The target was an XRE family transcriptional regulator from Bacteroidota.

Target sequence: MTKNRDNTSLEPEFGVDSRYKTTKEREQDSAALMQARLERMKNIPKEQILRAKLLQLKLKMENYLKEPVYDEENHFAEFLKTYVDTIYSKRSEFARDINVTPVFLSKVINRHREPKEEFILKLMIHSEKVFQHVAEFHKKTWYQVYLHEKLCDTMSSQDEWRPEIEKQIKLTEFFQN

Starting binder sequence: MSEKEEIIEALKEYYESGNIDLFVFGVVELLKLPEEEQEEVLETLSEDGYEEVFKVLKELKNN

This is the structural model for those sequences.
Amino acid sequence: MTKNRDNTSLEPEFGVDSRYKTTKEREQDSAALMQARLERMKNIPKEQILRAKLLQLKLKMENYLKEPVYDEENHFAEFLKTYVDTIYSKRSEFARDINVTPVFLSKVINRHREPKEEFILKLMIHSEKVFQHVAEFHKKTWYQVYLHEKLCDTMSSQDEWRPEIEKQIKLTEFFQN
Amino acid sequence: MSEKEEIIEALKEYYESGNIDLFVFGVVELLKLPEEEQEEVLETLSEDGYEEVFKVLKELKNN
């Protein structure tokens, strides 16, 4: 017998149609279901969990490159945050592994500082080593995401730079009419 | 609820919420099913969901 009713009462006899759970009961059932899933996940090797998460991150970055989004989010910083938090329990451990200060890393993740090119190169090499055990990953993906973010920032901020830049442009007459 | 139905529910809930634990649960449990049942689950997803889960499964199987 398939019990697709979420184990609601099998005996709805009290003058109220008990097939309809309250909002609170739905929230409790959802939390219980999620807790059961998490308990079963404890039996999954941690390496397999890590591989699944890294594969999804890879795909999300690749999908971003196919259809970049013009918004105010910094997608490079968000992908980096996910990468570090997926692999390391402490961000300072990642900073040590790529020889940057934890403060610098924090500022890049929190969008208080632009990453220097050297940082992106370190990230590319680090991810190349990590993904050797996971899947084919083109380490240039990080640089491409960063460049797409810079392009999106430039294009979304035209109101700020266009008036002054346009004044500096002169055009020789090329077409007659 | 069958294992297949549990996986379908988790993956659909993932696509509504973005909760990565649901994605991990769904794909790892999906790997345990026979490939015919894996395809049946994939077919319940949107076109983008099918592509994402299929690609992750393929990579997980290669190791």

Every structure and binding outcome described here was computed, not measured by experiment.

Round 1 made the change Val28→Tyr in the binder's helix 2, where the valine rested against target Ile44 and Gln48. It was predicted to be neutral, and the starting design remained the incumbent. The tyrosine kept both neighbours, reached target Ala52 and hydrogen-bonded to Gln48, so the site apparently had room for a ring without rewarding it.

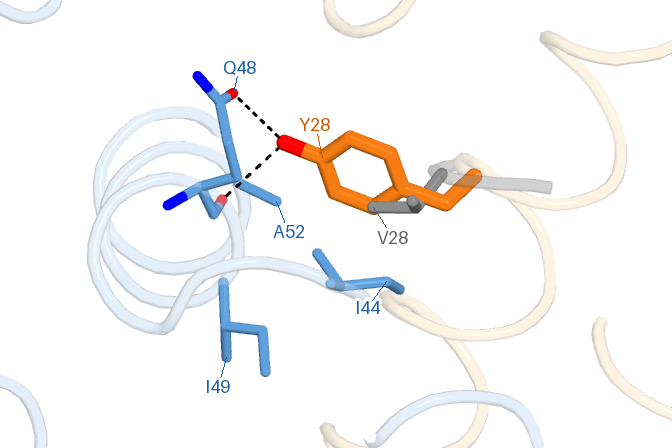
Binder Val28→Tyr, with the old side chain gray, the new one orange, and target Ile44, Gln48, Ile49 and Ala52 blue. These views use one predicted model apiece and draw its polar contacts as dashes; the description keeps to bonds found in a majority of the models.

Round 2 tried Glu9→Leu in helix 1, where the glutamate only grazed target Leu33 and Arg37. Predicted affinity rose, and the variant became the incumbent. The leucine touched those residues just as lightly, while binder Glu52 gained a distant salt bridge to target Lys60. Leucine may have suited the helix and its nonpolar neighbour, but the local contacts did not explain the gain.

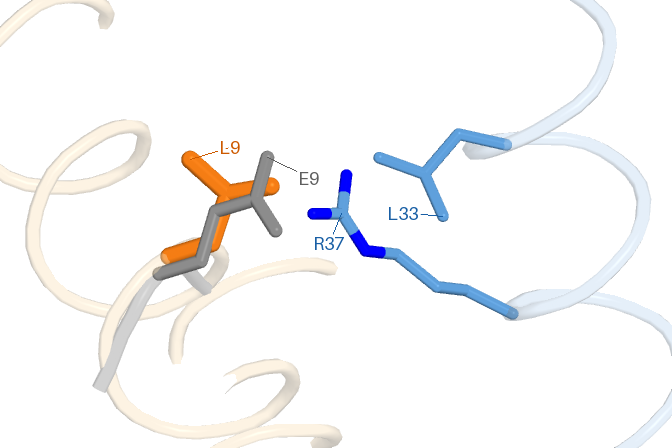
Binder Glu9→Leu beside target Leu33 and Arg37.

Round 3 combined Val53→Ala + Val56→Phe in helix 4. Val53 had no lasting target contact, and Val56 lay against target Leu55. The pair was predicted to weaken binding and was dropped. Phe56 reached target Leu59 as well as Leu55, but binder Lys55 lost Leu59, and binder Glu52 lost its bonds to target Gln56 and Lys60. The ring may have crowded its neighbours, or the alanine may have loosened the fold.

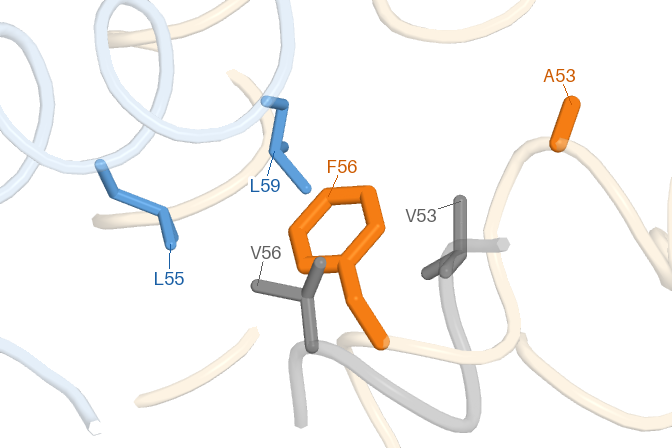
Binder Val53→Ala + Val56→Phe near target Leu55 and Leu59, with the old binder laid onto the new pose.

Round 4 brought Leu9→Ala + Glu52→Asn + Leu57→Ile. Leu9 brushed target Leu33 and Arg37, Glu52 bonded to target Gln56 and Lys60, and Leu57 had no regular partner on the target. Predicted affinity fell sharply, and the incumbent stood. The variant could not be placed reliably on the target, leaving no contacts to show which change was responsible.

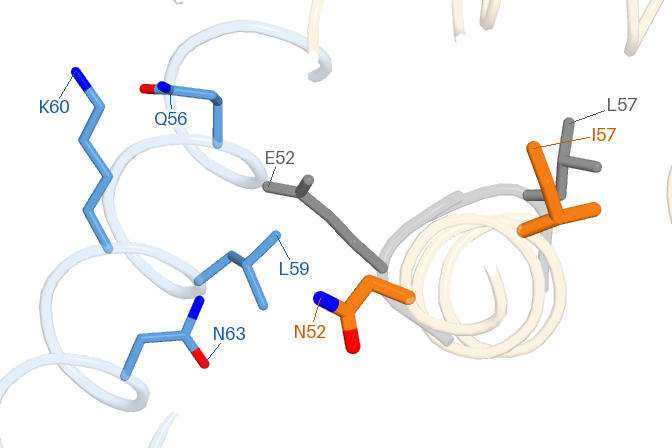
Binder Glu52→Asn + Leu57→Ile with target Gln56, Leu59, Lys60 and Asn63.

Round 5 paired Glu47→Pro + Glu52→Asn in helix 4. Glu47 made no consistent target contact, while Glu52 had its hydrogen bond to target Gln56 and salt bridge to Lys60. The pair was predicted to be beneficial, and both changes were carried forward. Asn52 gave up the salt bridge, hydrogen-bonded to target Gln56 and Asn63, and leaned on target Leu59; binder Ile20 also met Gln56. The shorter amide may have fitted better, or proline may have steadied the start of the helix. Either way, Asn52 alone seemed an unlikely cause of the loss in round 4.

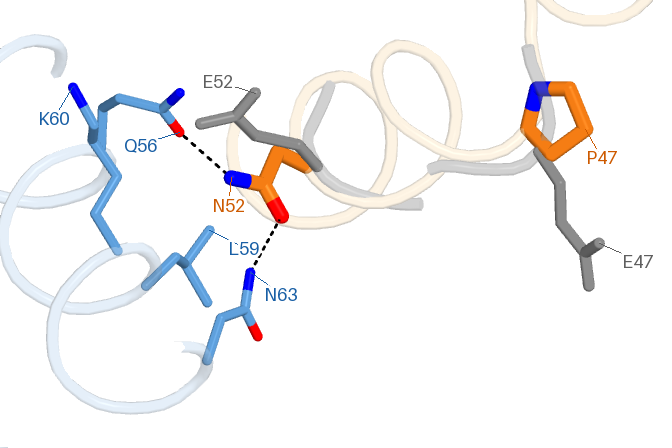
Binder Glu47→Pro + Glu52→Asn with target Gln56, Leu59, Lys60 and Asn63.

Round 6 tested Leu22→Ala + Val56→Ile. Leu22, in helix 2, lay across target Met34 and Arg37, and Val56 touched target Leu55. Predicted affinity decreased, so neither change was kept. Ala22 only skimmed Arg37, Ile56 added target Leu59, and binder Glu3 lost a salt bridge to target Arg40. Removing the leucine's nonpolar surface was a plausible cost, though it could not be separated from enlarging position 56.

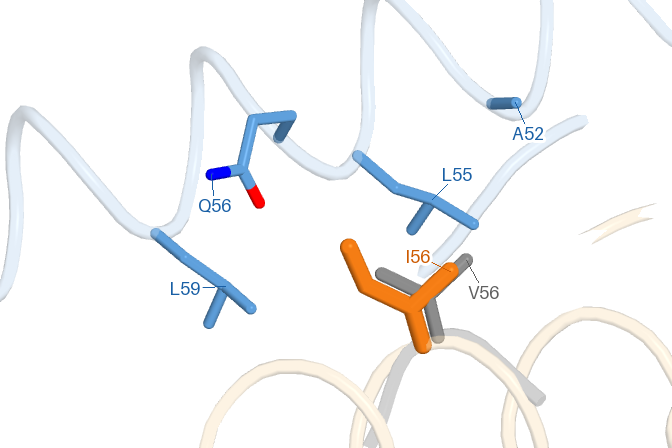
Binder Val56→Ile among target Ala52, Leu55, Gln56 and Leu59.

Round 7 introduced Leu9→Tyr + Val56→Pro + Leu60→Met. Leu9 sat at the fringe of target Leu33 and Arg37, while Val56 and Leu60 shared target Leu55. The set was predicted to be strongly deleterious and was discarded. No dependable binding arrangement emerged. Proline within a helix removes a backbone hydrogen bond, making Pro56 the natural suspect, although it was not tested alone.

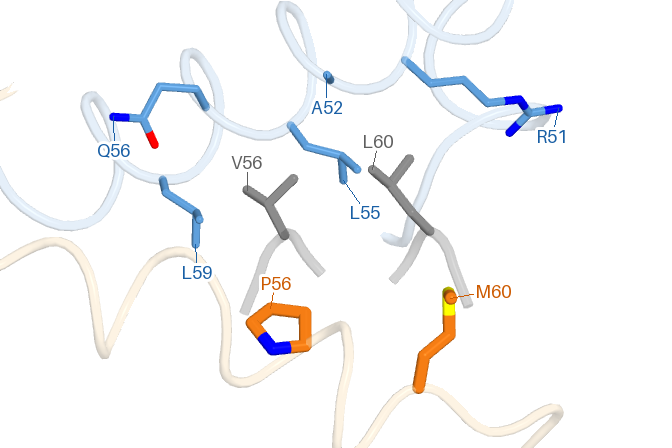
Binder Val56→Pro + Leu60→Met laid onto the earlier design's pose, near target Arg51, Leu55 and Leu59.

Round 8 altered helix 2 with Asp21→Tyr + Val28→Gln + Leu31→Asp. Asp21 touched target Leu38 and Met41 and formed a salt bridge with Lys53; Val28 met target Ile44 and Gln48, and Leu31 just reached Gln48. The changes were predicted to diminish binding, leaving the incumbent in place. The binder shifted, with Tyr21 against target Met41 and Ile49, Gln28 hydrogen-bonded to Gln48, and Asp31 without a stable partner. Losing the salt bridge and making a nonpolar edge polar could both have contributed.

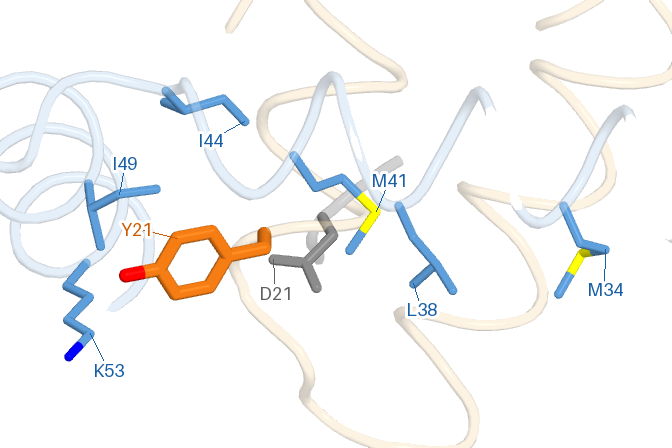
Binder Asp21→Tyr among target Leu38, Met41, Ile49 and Lys53.

Round 9 made Glu3→Leu + Asp21→Glu. Glu3, in helix 1, paired with target Arg40, and Asp21 paired with target Lys53 while touching Leu38 and Met41. Predicted affinity fell, and the variant was set aside. Leu3 hardly reached Arg40, and Glu21 kept its salt bridge but lost the nonpolar contacts. The missing charge at position 3, a poorer fit of the longer acid, or both may have been responsible.

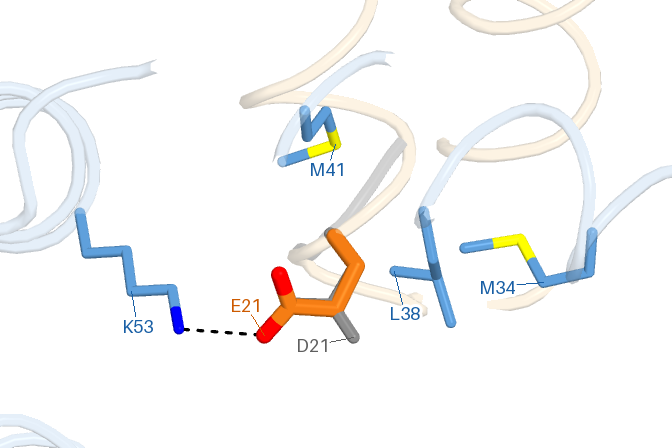
Binder Asp21→Glu beside target Met34, Leu38, Met41 and Lys53.

Round 10 combined Asp21→Tyr + Leu22→Trp + Val56→Ile. On the target, Asp21 engaged Leu38, Met41 and Lys53, Leu22 covered Met34 and Arg37, and Val56 met Leu55. A large decrease in predicted affinity followed, and the incumbent stayed. The modelled complex was too uncertain to read, though adjacent bulky rings may have overfilled this surface while removing the charge partner of Lys53.

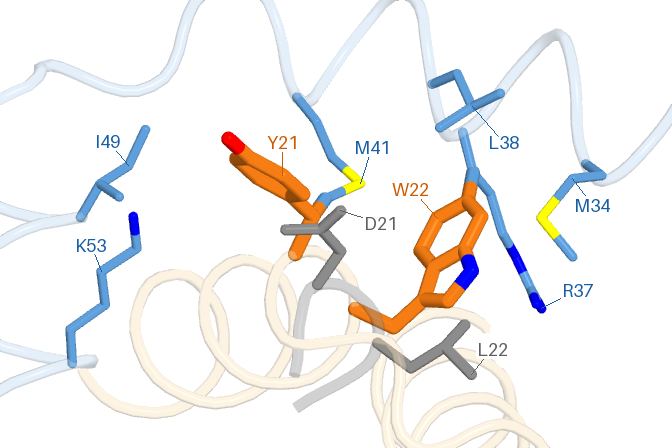
Binder Asp21→Tyr + Leu22→Trp with target Met34, Arg37, Met41 and Lys53.

Round 11 tried Val24→Trp in helix 2, where the valine nestled among target Met41, Ile49, Ala52 and Lys53. This was predicted to weaken binding severely and was not retained. The binder found no convincing position on the target. Here the loss belonged to a single change, most likely because the indole was too large for a hollow that accommodated valine.

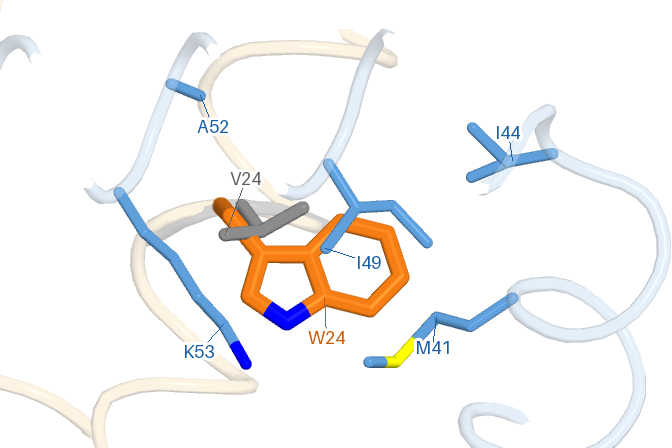
Binder Val24→Trp among target Met41, Ile49, Ala52 and Lys53.

Round 12 tested Val24→Ser + Phe25→Thr + Glu59→Val. Val24 occupied that hollow, Phe25 lay against target Arg37, Arg40 and Met41, and Glu59 touched target Leu55. Predicted affinity fell steeply, and the incumbent was unchanged. Ser24 retained only target Ile49 and Lys53, Thr25 met Met41 and Ile49 but neither arginine, and Val59 stayed on Leu55. Small polar side chains probably buried too little of this nonpolar patch, although no change was isolated.

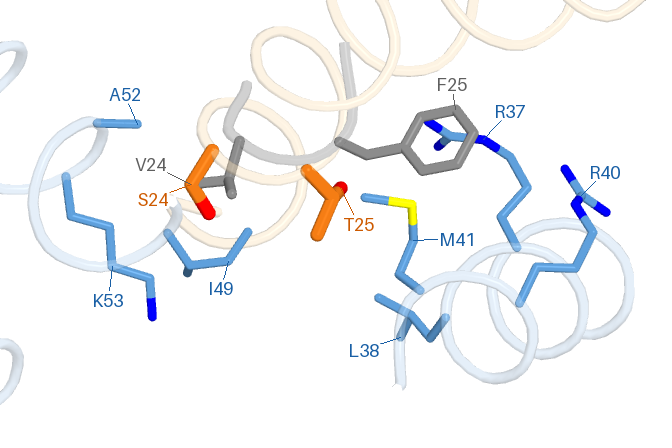
Binder Val24→Ser + Phe25→Thr with target Arg37, Arg40, Met41, Ile49 and Lys53.

Round 13 brought Phe25→Tyr + Val56→Phe + Asn63→Glu. Phe25 contacted target Arg37, Arg40 and Met41, Val56 contacted target Leu55, and the binder's terminal Asn63 grazed target Arg51 and Val134. Together they were predicted to diminish binding greatly and were dropped. With no trustworthy pose, the cause remained open. Burying a hydroxyl at position 25 may have been costly, and Phe56 had already accompanied a loss in round 3.

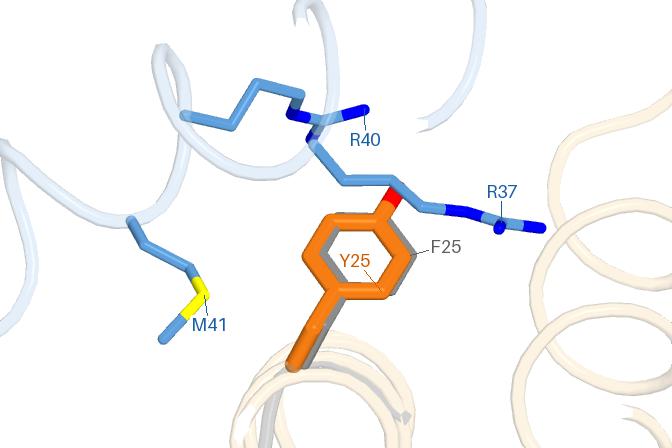
Binder Phe25→Tyr beside target Arg37, Arg40 and Met41.

Round 14 paired Ala10→Gln + Val28→Trp. Ala10, in helix 1, lightly touched target Arg37, and Val28 sat against target Ile44 and Gln48. The pair was predicted to be highly deleterious, so the incumbent held. No reliable contacts could be assigned. Since position 28 had tolerated tyrosine, a ring as such was an unlikely cause; the larger indole or the longer side chain at position 10 may have lacked room.

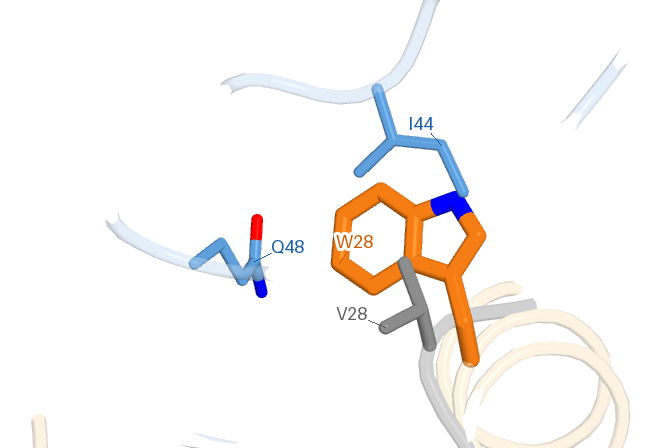
Binder Val28→Trp beside target Ile44 and Gln48.

Round 15 introduced Glu6→Leu + Asn19→Asp + Tyr50→Lys. Glu6, in helix 1, formed a salt bridge with target Arg40, the loop residue Asn19 brushed target Met34, and Tyr50, in helix 4, had no persistent target contact. The set was predicted to boost binding and gave the new incumbent. Leu6 settled against target Leu33 and Ala36, Asp19 formed a salt bridge with target Arg37, and Lys50 found no regular partner. Binder Met1 and Leu9 gained contact with target Asp29, whereas binder Glu13 lost target Arg37 and binder Asp21 lost target Leu38 and Met41. Either the closer fit of helix 1 or the new charge pair could have supplied the gain.

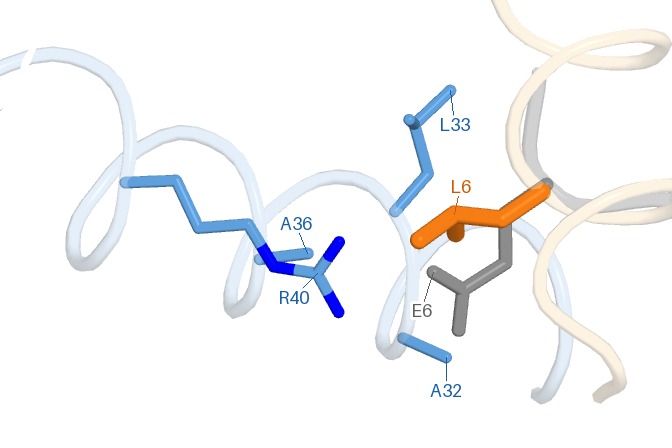
Binder Glu6→Leu near target Leu33, Ala36 and Arg40, with the old binder laid onto the new pose.

Round 16 made Phe25→Glu + Asn52→Tyr. Phe25 now spanned target Leu33, Ala36, Arg37, Arg40 and Met41, while Asn52 hydrogen-bonded to target Gln56. Predicted affinity decreased sharply, and neither change was kept. In a shifted pose, Glu25 formed salt bridges with both arginines but lost the nonpolar residues, and Tyr52 exchanged the hydrogen bond for contact with target Leu59. Binder Tyr14 also lost its bond to target Lys60. Charge pairing apparently could not replace the ring's broad contact, though Tyr52 may have shared the blame.

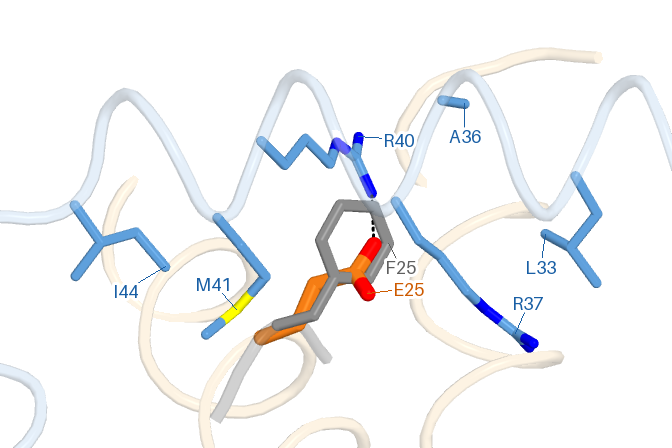
Binder Phe25→Glu among target Leu33, Ala36, Arg37, Arg40 and Met41.

Round 17 tried Leu6→Glu + Leu30→Ala. Leu6 rested on target Leu33 and Ala36, and Leu30, in helix 2, had no lasting target contact. Predicted affinity was essentially unchanged, and the incumbent remained. Glu6 recovered its salt bridge with target Arg40, binder Glu13 and Asp21 regained their earlier contacts, and binder Met1 and Leu9 lost their new ones. Helix 1 thus seemed to have two comparable arrangements. Unless Ala30 masked a difference, the gain in round 15 owed more to Asp19 or Lys50, with the salt bridge making Asp19 the likelier source.

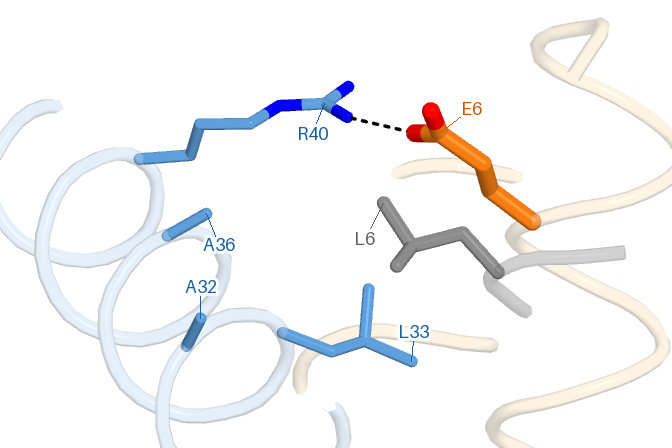
Binder Leu6→Glu beside target Ala32, Leu33, Ala36 and Arg40.

The best design was therefore the incumbent from round 15, carrying Glu6→Leu + Glu9→Leu + Asn19→Asp + Glu47→Pro + Tyr50→Lys + Glu52→Asn. It was predicted to bind far better than the start, through a confidently modelled interface.

Final binder sequence: MSEKELIILALKEYYESGDIDLFVFGVVELLKLPEEEQEEVLETLSPDGKENVFKVLKELKNN

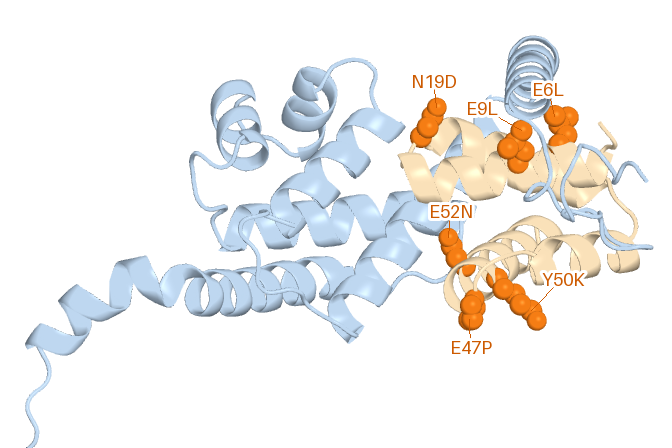
The whole final complex, with the target pale blue, the binder pale orange and side chains that differ from the start as orange spheres.

The predictions favored a nonpolar centre on binder helix 2: a compact Val24 among target Met41, Ile49, Ala52 and Lys53, and an aromatic Phe25 reaching from target Leu33 to Met41, flanked by binder Leu22 and Val28. On helix 4, binder Val56 and Leu60 covered target Leu55. Around this centre, acids met the target's basic residues, with binder Asp19 at Arg37, Asp21 at Lys53, and Glu3 and Glu29 at Arg40, while binder Tyr14 and Asn52 offered hydrogen bonds to target Gln56. The predicted gains all came from outside the centre. Binder position 9 preferred leucine to glutamate, position 6 appeared to accept either, and position 28 tolerated tyrosine.

The clearest thing to avoid was tryptophan at binder position 24. On the weaker evidence of combined changes, the predictions also disfavored polar replacements at 24 and 25, bulky rings at 21 and 22, trimming Leu22 to alanine, and proline or larger side chains at 56.